A threonine on a target helix, flanked by leucines, sits under several side chains of the starting nanobody. The target is a bacterial STAS domain-containing protein. Every structure and verdict here comes from computation, with no affinity measured.

Target: MKVYIFGNGNIKFSEFEVLYLKPLQELVFNKGVEFIVCDFRGVDTLIMEYLKSETPNVTVLHIGEQPRYIPDRYRTKVSQWKVIGSFEDDEARDRYAIENCTHFIAKDFNSSPKRKSGTQKNIELCLTLGKEQIE

Starting nanobody: QVQLQESGGGLVQAGGSLRLSCAASGSFGIFVSMGWYRQAPGKQRELVAAITSGGSAYYANSVKGRFTISRDNAANTVYLQMNSLKPEDTAVYYCNVTERLGRGIYKRYWGQGTQVTVSS

Here is the predicted structure of the unmutated complex.
Amino acid sequence: MKVYIFGNGNIKFSEFEVLYLKPLQELVFNKGVEFIVCDFRGVDTLIMEYLKSETPNVTVLHIGEQPRYIPDRYRTKVSQWKVIGSFEDDEARDRYAIENCTHFIAKDFNSSPKRKSGTQKNIELCLTLGKEQIE
Amino acid sequence: QVQLQESGGGLVQAGGSLRLSCAASGSFGIFVSMGWYRQAPGKQRELVAAITSGGSAYYANSVKGRFTISRDNAANTVYLQMNSLKPEDTAVYYCNVTERLGRGIYKRYWGQGTQVTVSS
Repeated sequence: MKVYIFGNGNIKFSEFEVLYLKPLQELVFNKGVEFIVCDFRGVDTLIMEYLKSETPNVTVLHIGEQPRYIPDRYRTKVSQWKVIGSFEDDEARDRYAIENCTHFIAKDFNSSPKRKSGTQKNIELCLTLGKEQIE
Repeated sequence: QVQLQESGGGLVQAGGSLRLSCAASGSFGIFVSMGWYRQAPGKQRELVAAITSGGSAYYANSVKGRFTISRDNAANTVYLQMNSLKPEDTAVYYCNVTERLGRGIYKRYWGQGTQVTVSS
């Protein structure tokens, strides 16, 4: 089970807690579950800060030479995390995450009828590729 | 509600071609994706091909280069052109569409399935 976790860069902590932490509470105790996250602000940062002491089974995806964000390694499991940064652009990085996951956790608050956010585009691609949403 | 009508399945010799069609009717908004799954006896249902409302197509590795998915948004119809068919392609093929019902709410619909049999 490989869970891709993503969302908005401007999420409120109350939304994050209800929509992301609540479904994660059981998953992090399962040693057979792997997590895929990216390196942006908002959901990405909050998820990494939650996972840093919970599980070594995390892959962080980024563009360029190093992640924009990764948690402190002191007294955490972050030193055991995998880091992959060979992507050309945001689309290639996100496509890798989507193709390599089996499940996803994501909510989008930033789309309107006239404009689809990157989060909503990735949710719809996950659904298109038959990935299972965890709610 | 969405109703899906599939057509185009049947028996074909190896190396042959078939074209599947699936027309959506009823009351619905935007289909964010339309696609085809298949299930062979004793196997799990697998994604064969999918296409987004914007026209981006995705294929299982086992069918790349042989199958082509397309959609006609005006007719709410998805097509699967299957060329160079192999006995391993024998399965029930299911149409699938995903409707966006509202903010963050999606619903999947499934056809009844159409048999594709490829004889050697």

Mutations are always in the binder, and each mutant is compared with its parent, the best design so far.

## Mutant 1

Ala50 in CDR2 touches target Thr128; Arg100 in CDR3 grazes target Gln120 and Glu124. How would p.Ala50Asn/p.Arg100Asn fare?

Prediction: Likely worse than the parent. Asn50 hydrogen-bonds to the target's Thr128 backbone and Asn100 to its Glu124, but these bonds may not repay the cost of shedding water.

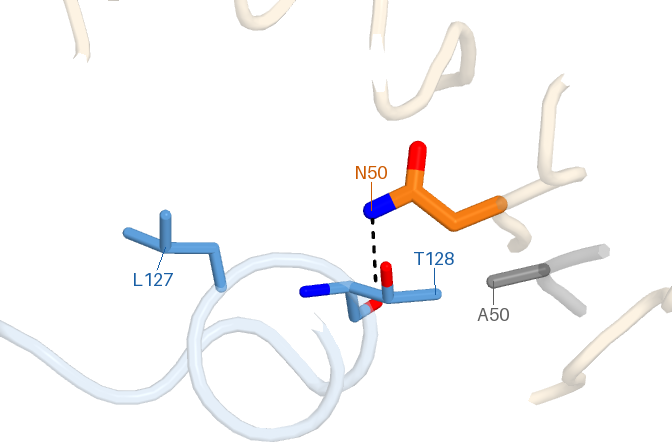
Mutation p.Ala50Asn, old side chain gray and new orange, with target Leu127 and Thr128 in blue. Throughout, dashed lines are the polar contacts of just the one model drawn; the discussion ignores those that don't recur across predictions.

## Mutant 2

Phe28 in CDR1 has no lasting contact; Arg103 in CDR3 hydrogen-bonds to the target's Phe109 backbone. Does p.Phe28Ile/p.Arg103Ile weaken binding?

Prediction: No, modelled binding is about the same, and the parent stays. Ile103 rests against target Ser111 and Ser112 while binder Ser33 gains a hydrogen bond to target Thr128, perhaps offsetting the lost bond.

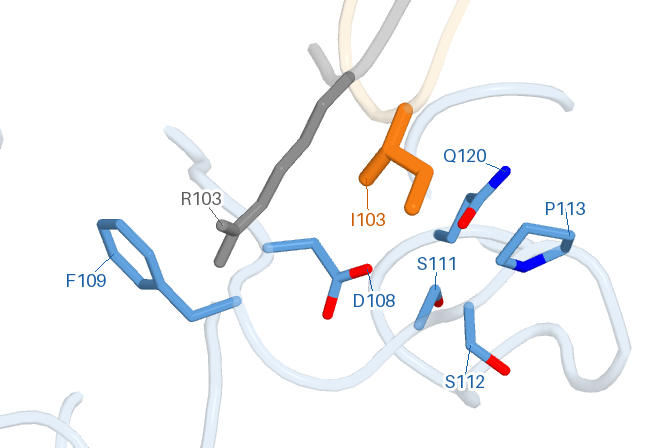
Mutation p.Arg103Ile near target Phe109, Ser111 and Ser112.

## Mutant 3

Tyr58 in CDR2 touches target Arg95, Leu125, Thr128 and Leu129. Tyr106 in CDR3 covers target Ile123, Glu124 and Leu127, hydrogen-bonding to the glutamate. Which way does affinity move with p.Tyr58Trp/p.Tyr106His?

Prediction: Sharply downward in the model, with no reliable bound structure. Tryptophan may be too bulky or histidine poorly matched; their effects cannot be separated.

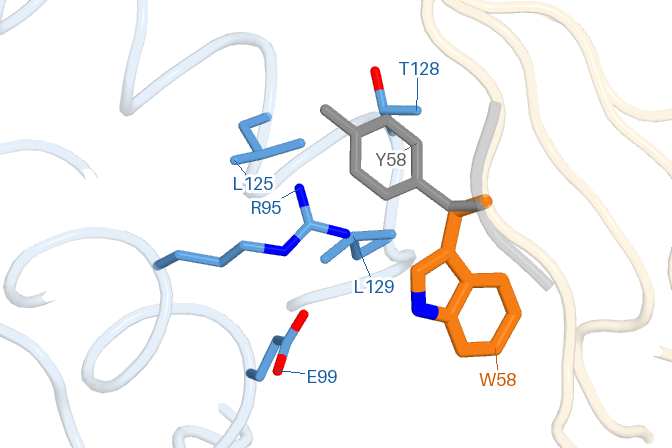
Mutation p.Tyr58Trp near target Arg95, Leu125, Thr128 and Leu129.

## Mutant 4

Mutation p.Tyr106Gly removes the ring that lies on target Ile123, Glu124 and Leu127. Which binds more strongly, mutant or parent?

Prediction: The mutant is predicted stronger and becomes the parent. Gly106's backbone hydrogen-bonds to target Gln133, and binder Arg103 pairs backbones with target Asp108. Binder Thr52 and Arg100 settle against target Thr128 and Gln120, respectively. Losing the ring probably lets CDR3 reseat.

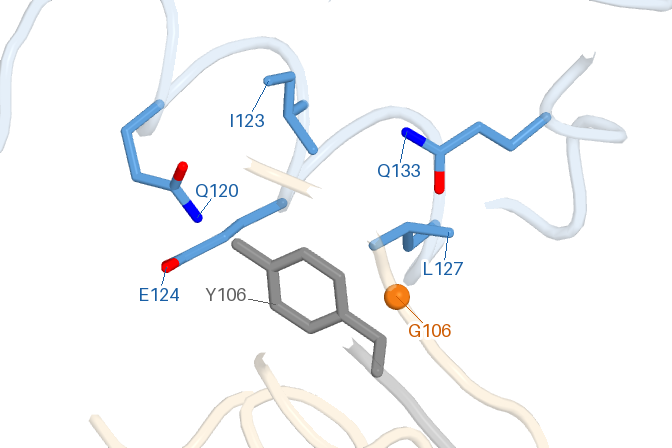
Mutation p.Tyr106Gly near target Ile123, Glu124, Leu127 and Gln133.

## Mutant 5

Tyr58 covers target Leu125, Thr128 and Leu129. Arg108 in CDR3 touches target Leu127 and hydrogen-bonds to the target backbone there and at Lys131. Would I regret ordering p.Tyr58Arg/p.Arg108Pro?

Prediction: Probably; computed binding is far worse, and no convincing complex forms. Arg58 would put charge beside leucines, and proline cannot donate hydrogen bonds; either could be responsible.

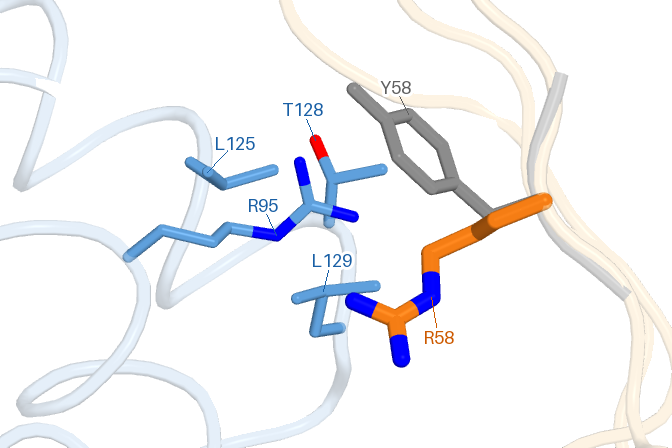
Mutation p.Tyr58Arg, overlaid on the parent's pose, near target Leu125, Thr128 and Leu129.

## Mutant 6

Ser33 in CDR1 touches target Thr128; Arg103 pairs with target Asp108 and leans on its neighbor Phe109. How would a binder carrying p.Ser33Pro/p.Arg103Leu fare?

Prediction: Likely far worse, with its placement uncertain. Proline may distort the backbone facing the threonine, though leucine could share the blame.

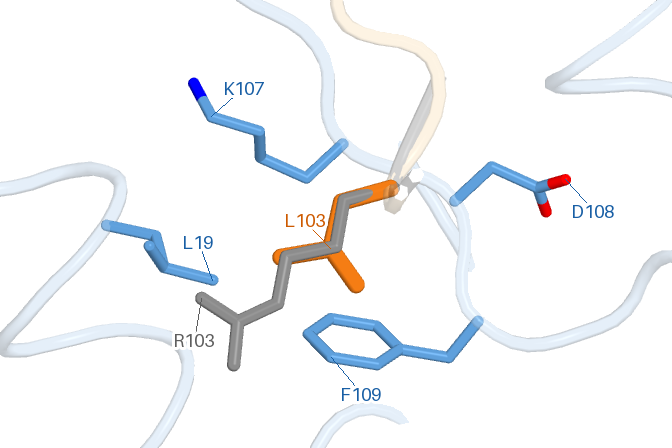
Mutation p.Arg103Leu near target Asp108 and Phe109.

## Mutant 7

Gly104 in CDR3 hydrogen-bonds through its backbone to target Gln133. Does p.Gly104Asn weaken binding?

Prediction: Yes, predicted binding falls greatly. Asn104 keeps that bond and engages target Lys107 and Asp108. However, binder Arg103 trades its backbone pairing for bonds to target Ser111 and Gln120, and binder Ile105 leaves target Lys107 and Glu135. The added side chain seems to displace its neighbors.

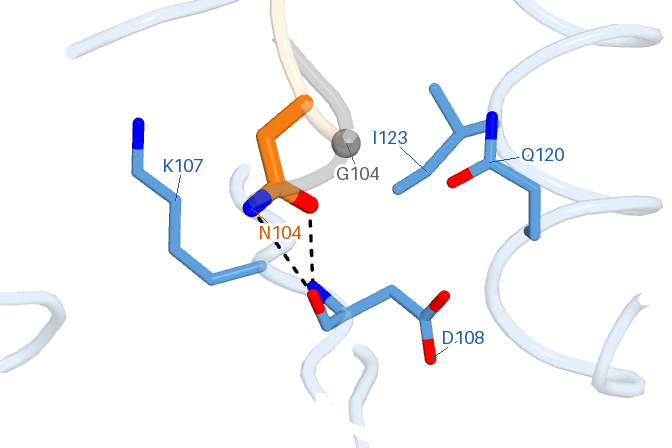
Mutation p.Gly104Asn near target Lys107 and Asp108.

## Mutant 8

Gly29 in CDR1 lacks a stable contact; Gly106 bonds to target Gln133. Where does affinity go with p.Gly29Arg/p.Gly106Tyr?

Prediction: Downward, as computed. Arg29 finds no partner. Tyr106 regains its helix contacts but loses target Gln133, plausibly undoing the loop's reseating.

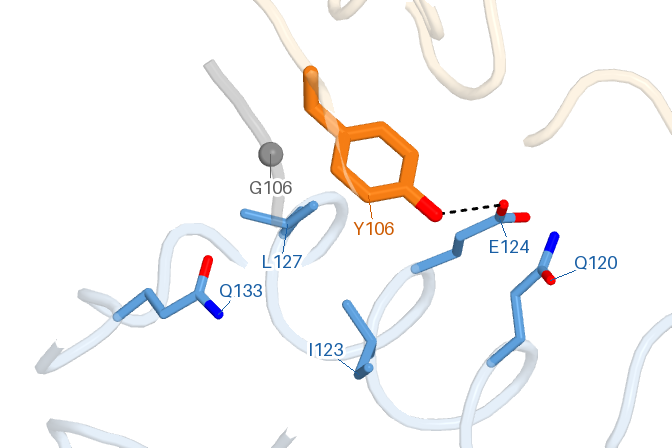
Mutation p.Gly106Tyr near target Ile123, Glu124, Leu127 and Gln133.

## Mutant 9

Phe31 in CDR1 makes no persistent contact; Arg103 holds target Asp108 and Phe109. Which binds more strongly, p.Phe31Ile/p.Arg103Gln or the parent?

Prediction: The mutant is modelled as stronger, and both mutations carry forward. Gln103 keeps arginine's contacts, Ile31 remains unengaged, and binder Arg100 gains packing against target Glu124. The contacts do not reveal which mutation helps.

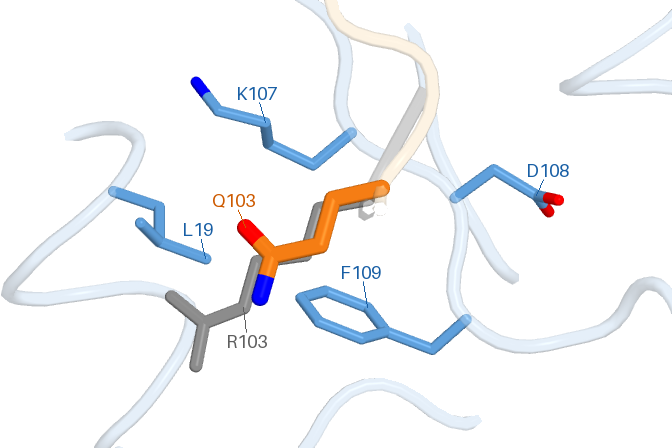
Mutation p.Arg103Gln near target Asp108 and Phe109.

## Mutant 10

Gln103 meets target Asp108 and Phe109; Arg108 bonds to target Leu127 and Lys131. Would I regret ordering p.Gln103Tyr/p.Arg108Val?

Prediction: Probably; expected binding drops steeply, leaving no dependable pose. Valine cannot replace arginine's side-chain hydrogen bonds, and tyrosine might crowd the loop.

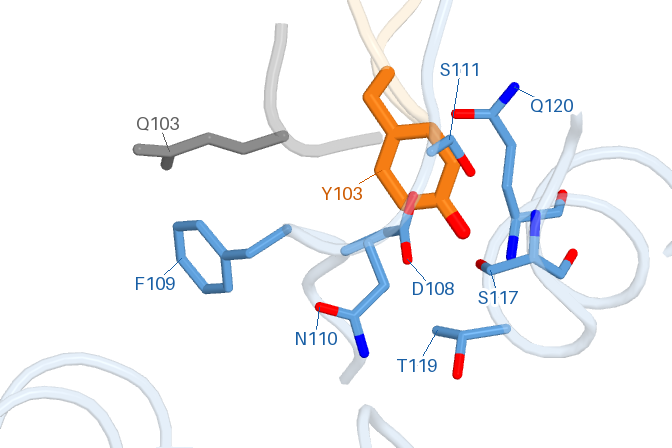
Mutation p.Gln103Tyr, overlaid on the parent's pose, near target Asp108 and Phe109.

## Mutant 11

Gly104 still bonds to target Gln133, but now follows a glutamine. How would p.Gly104Asn fare in this parent?

Prediction: Likely worse. Asn104 again engages target Lys107 and Asp108, while binder Gln103 loses target Asp108 and Phe109. Asparagine apparently competes with its neighbor, whether arginine or glutamine, for the same stretch of backbone.

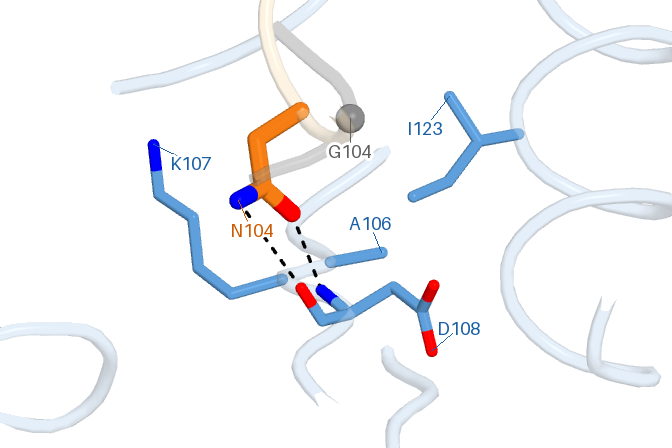
Mutation p.Gly104Asn near target Ala106, Lys107 and Asp108.

## Mutant 12

Tyr58 lies across target Leu125, Thr128 and Leu129; Arg108 reaches target Leu127 and Lys131. Does p.Tyr58Leu/p.Arg108Trp weaken binding?

Prediction: Yes, severely in the model, which cannot place the binder reliably. Hydrophobicity alone may be no substitute for tyrosine's flat ring or arginine's hydrogen-bond donors.

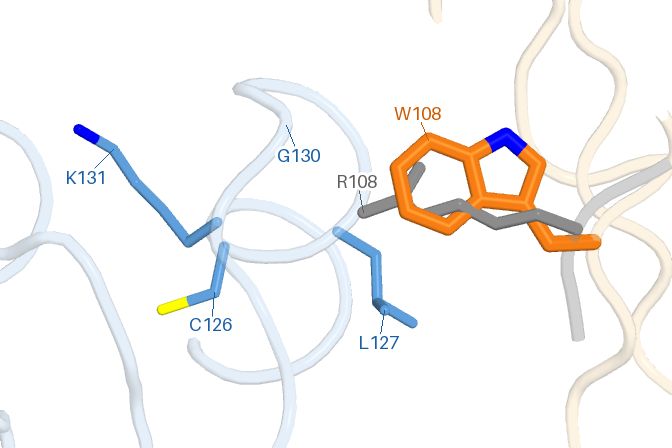
Mutation p.Arg108Trp, overlaid on the parent's pose, near target Leu127 and Lys131.

## Mutant 13

Ser33 sits against target Thr128. Which way does affinity move with p.Ser33Asp?

Prediction: Computed affinity moves far downward, without a trustworthy complex. Aspartate probably buries a charge against the helix, and target Glu124 may repel it.

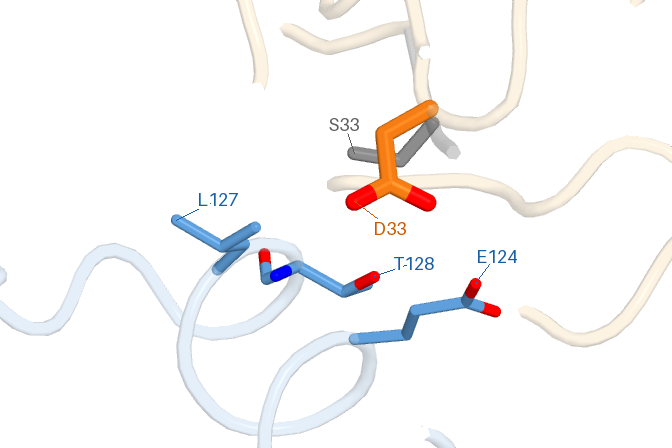
Mutation p.Ser33Asp, overlaid on the parent's pose, near target Glu124 and Thr128.

## Mutant 14

Gly106 bonds to target Gln133, and Arg108 to target Leu127 and Lys131. How does p.Gly106Tyr/p.Arg108Phe rank against the parent?

Prediction: The parent is expected to bind far more strongly. Tyr106 returns to the helix and Phe108 touches target Leu127, but the old hydrogen bonds vanish. The binder shifts, its Ala50, Thr52 and Tyr58 leaving target Thr128, which suggests those bonds help position it.

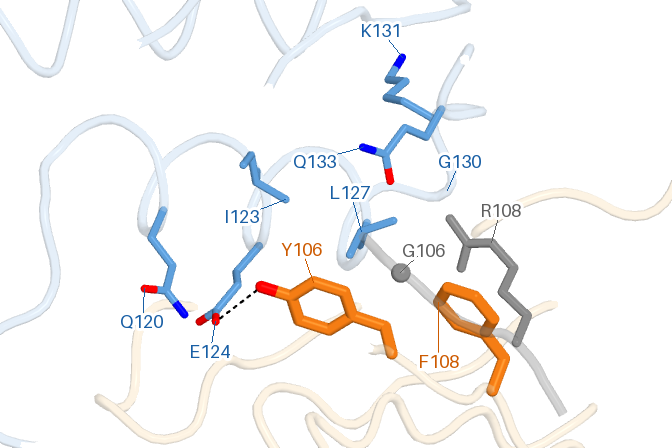
Mutations p.Gly106Tyr/p.Arg108Phe near target Glu124, Leu127, Lys131 and Gln133.

## Mutant 15

Arg100 hydrogen-bonds to target Gln120 and forms a salt bridge with target Glu124. Would I regret ordering p.Arg100Pro?

Prediction: Probably; modelled binding is much worse, with no settled pose. Proline cannot make these interactions and may also bend CDR3 out of shape.

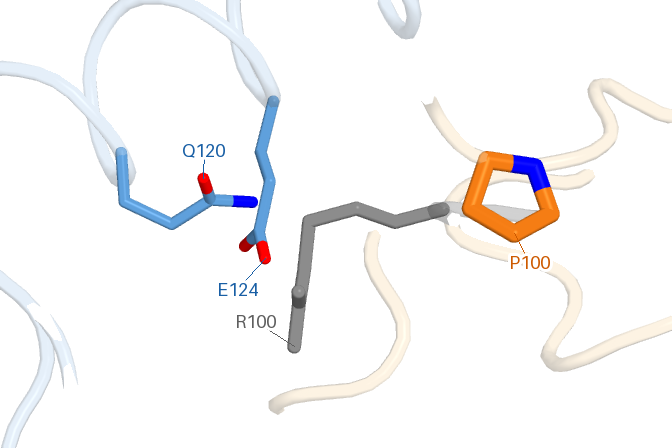
Mutation p.Arg100Pro near target Gln120 and Glu124.

## Mutant 16

Ser33 contacts target Thr128, and Gly104 bonds to target Gln133. How would p.Ser33Ala/p.Gly104Leu fare?

Prediction: Likely far worse, and the bound arrangement is unresolved. Leucine may crowd the loop, as asparagine seems to, though losing serine's hydroxyl could also matter.

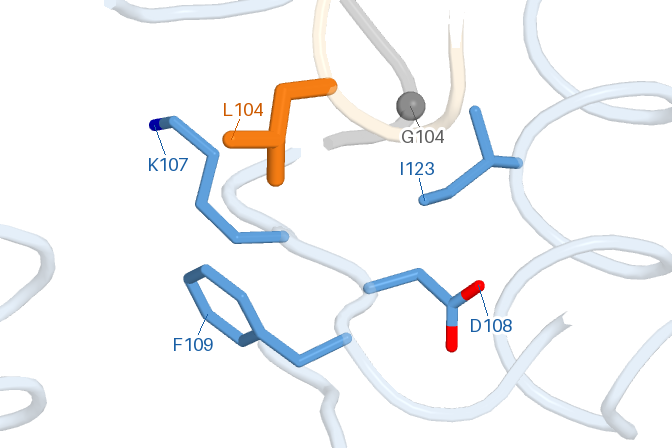
Mutation p.Gly104Leu, overlaid on the parent's pose, near target Lys107, Asp108 and Ile123.

## Mutant 17

In CDR3, Thr98 touches target Leu127, while Gly102 has no regular partner. Does p.Thr98Val/p.Gly102Ala weaken binding?

Prediction: No, predicted binding strengthens, and both mutations stay. Val98 keeps the leucine contact and Ala102 adds none. Binder Ser33 gains a hydrogen bond to target Thr128, while binder Arg100 loses its salt bridge. Nonpolar valine may suit leucine better, or alanine may steady the loop.

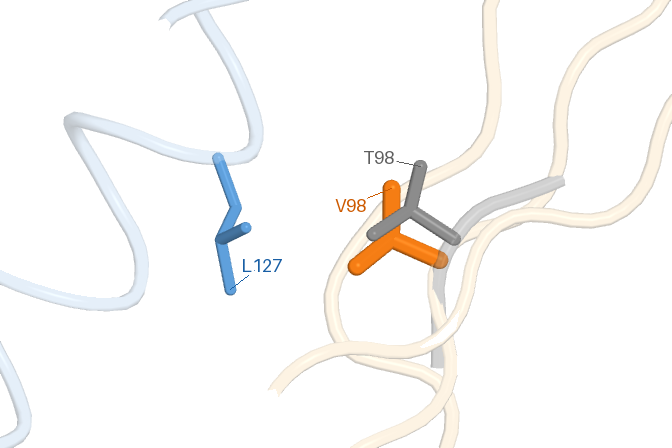
Mutation p.Thr98Val beside target Leu127.

## What the target wants

The best design, p.Phe31Ile/p.Thr98Val/p.Gly102Ala/p.Arg103Gln/p.Tyr106Gly, has a confidently modelled interface and is predicted to bind far better than the start.

Final nanobody: QVQLQESGGGLVQAGGSLRLSCAASGSFGIIVSMGWYRQAPGKQRELVAAITSGGSAYYANSVKGRFTISRDNAANTVYLQMNSLKPEDTAVYYCNVVERLAQGIGKRYWGQGTQVTVSS

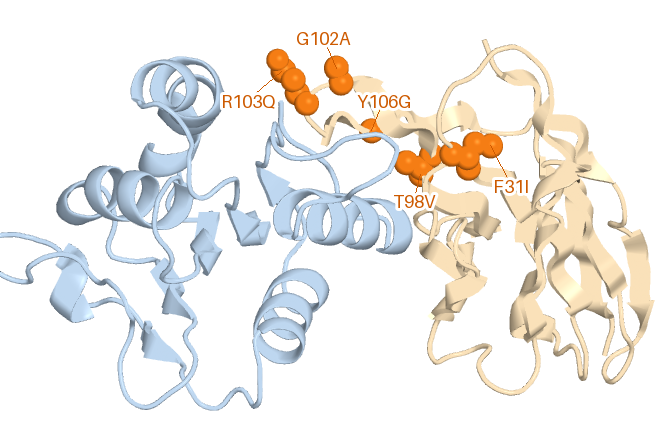
The final complex, target pale blue and binder pale orange, with mutated side chains as orange spheres.

Along the helix, the predictions favor a binder with small Ser33 and Ala50 against target Thr128, aromatic Tyr58 across target Leu125 and Leu129, and nonpolar Leu47 and Val98 against target Leu129 and Leu127, respectively. Binder Arg108 supplies hydrogen bonds at the helix's end, though neither it nor Tyr58 is tested alone.

Against the target's loops, they favor backbone bonding: binder Gln103 with target Asp108, and binder Gly104 and Gly106 with target Gln133.

In the binder, they disfavor aspartate at 33, proline at 100, asparagine at 104 and tyrosine at 106. Extra side-chain contacts appear a poor trade here when they cost CDR3 its backbone bonds.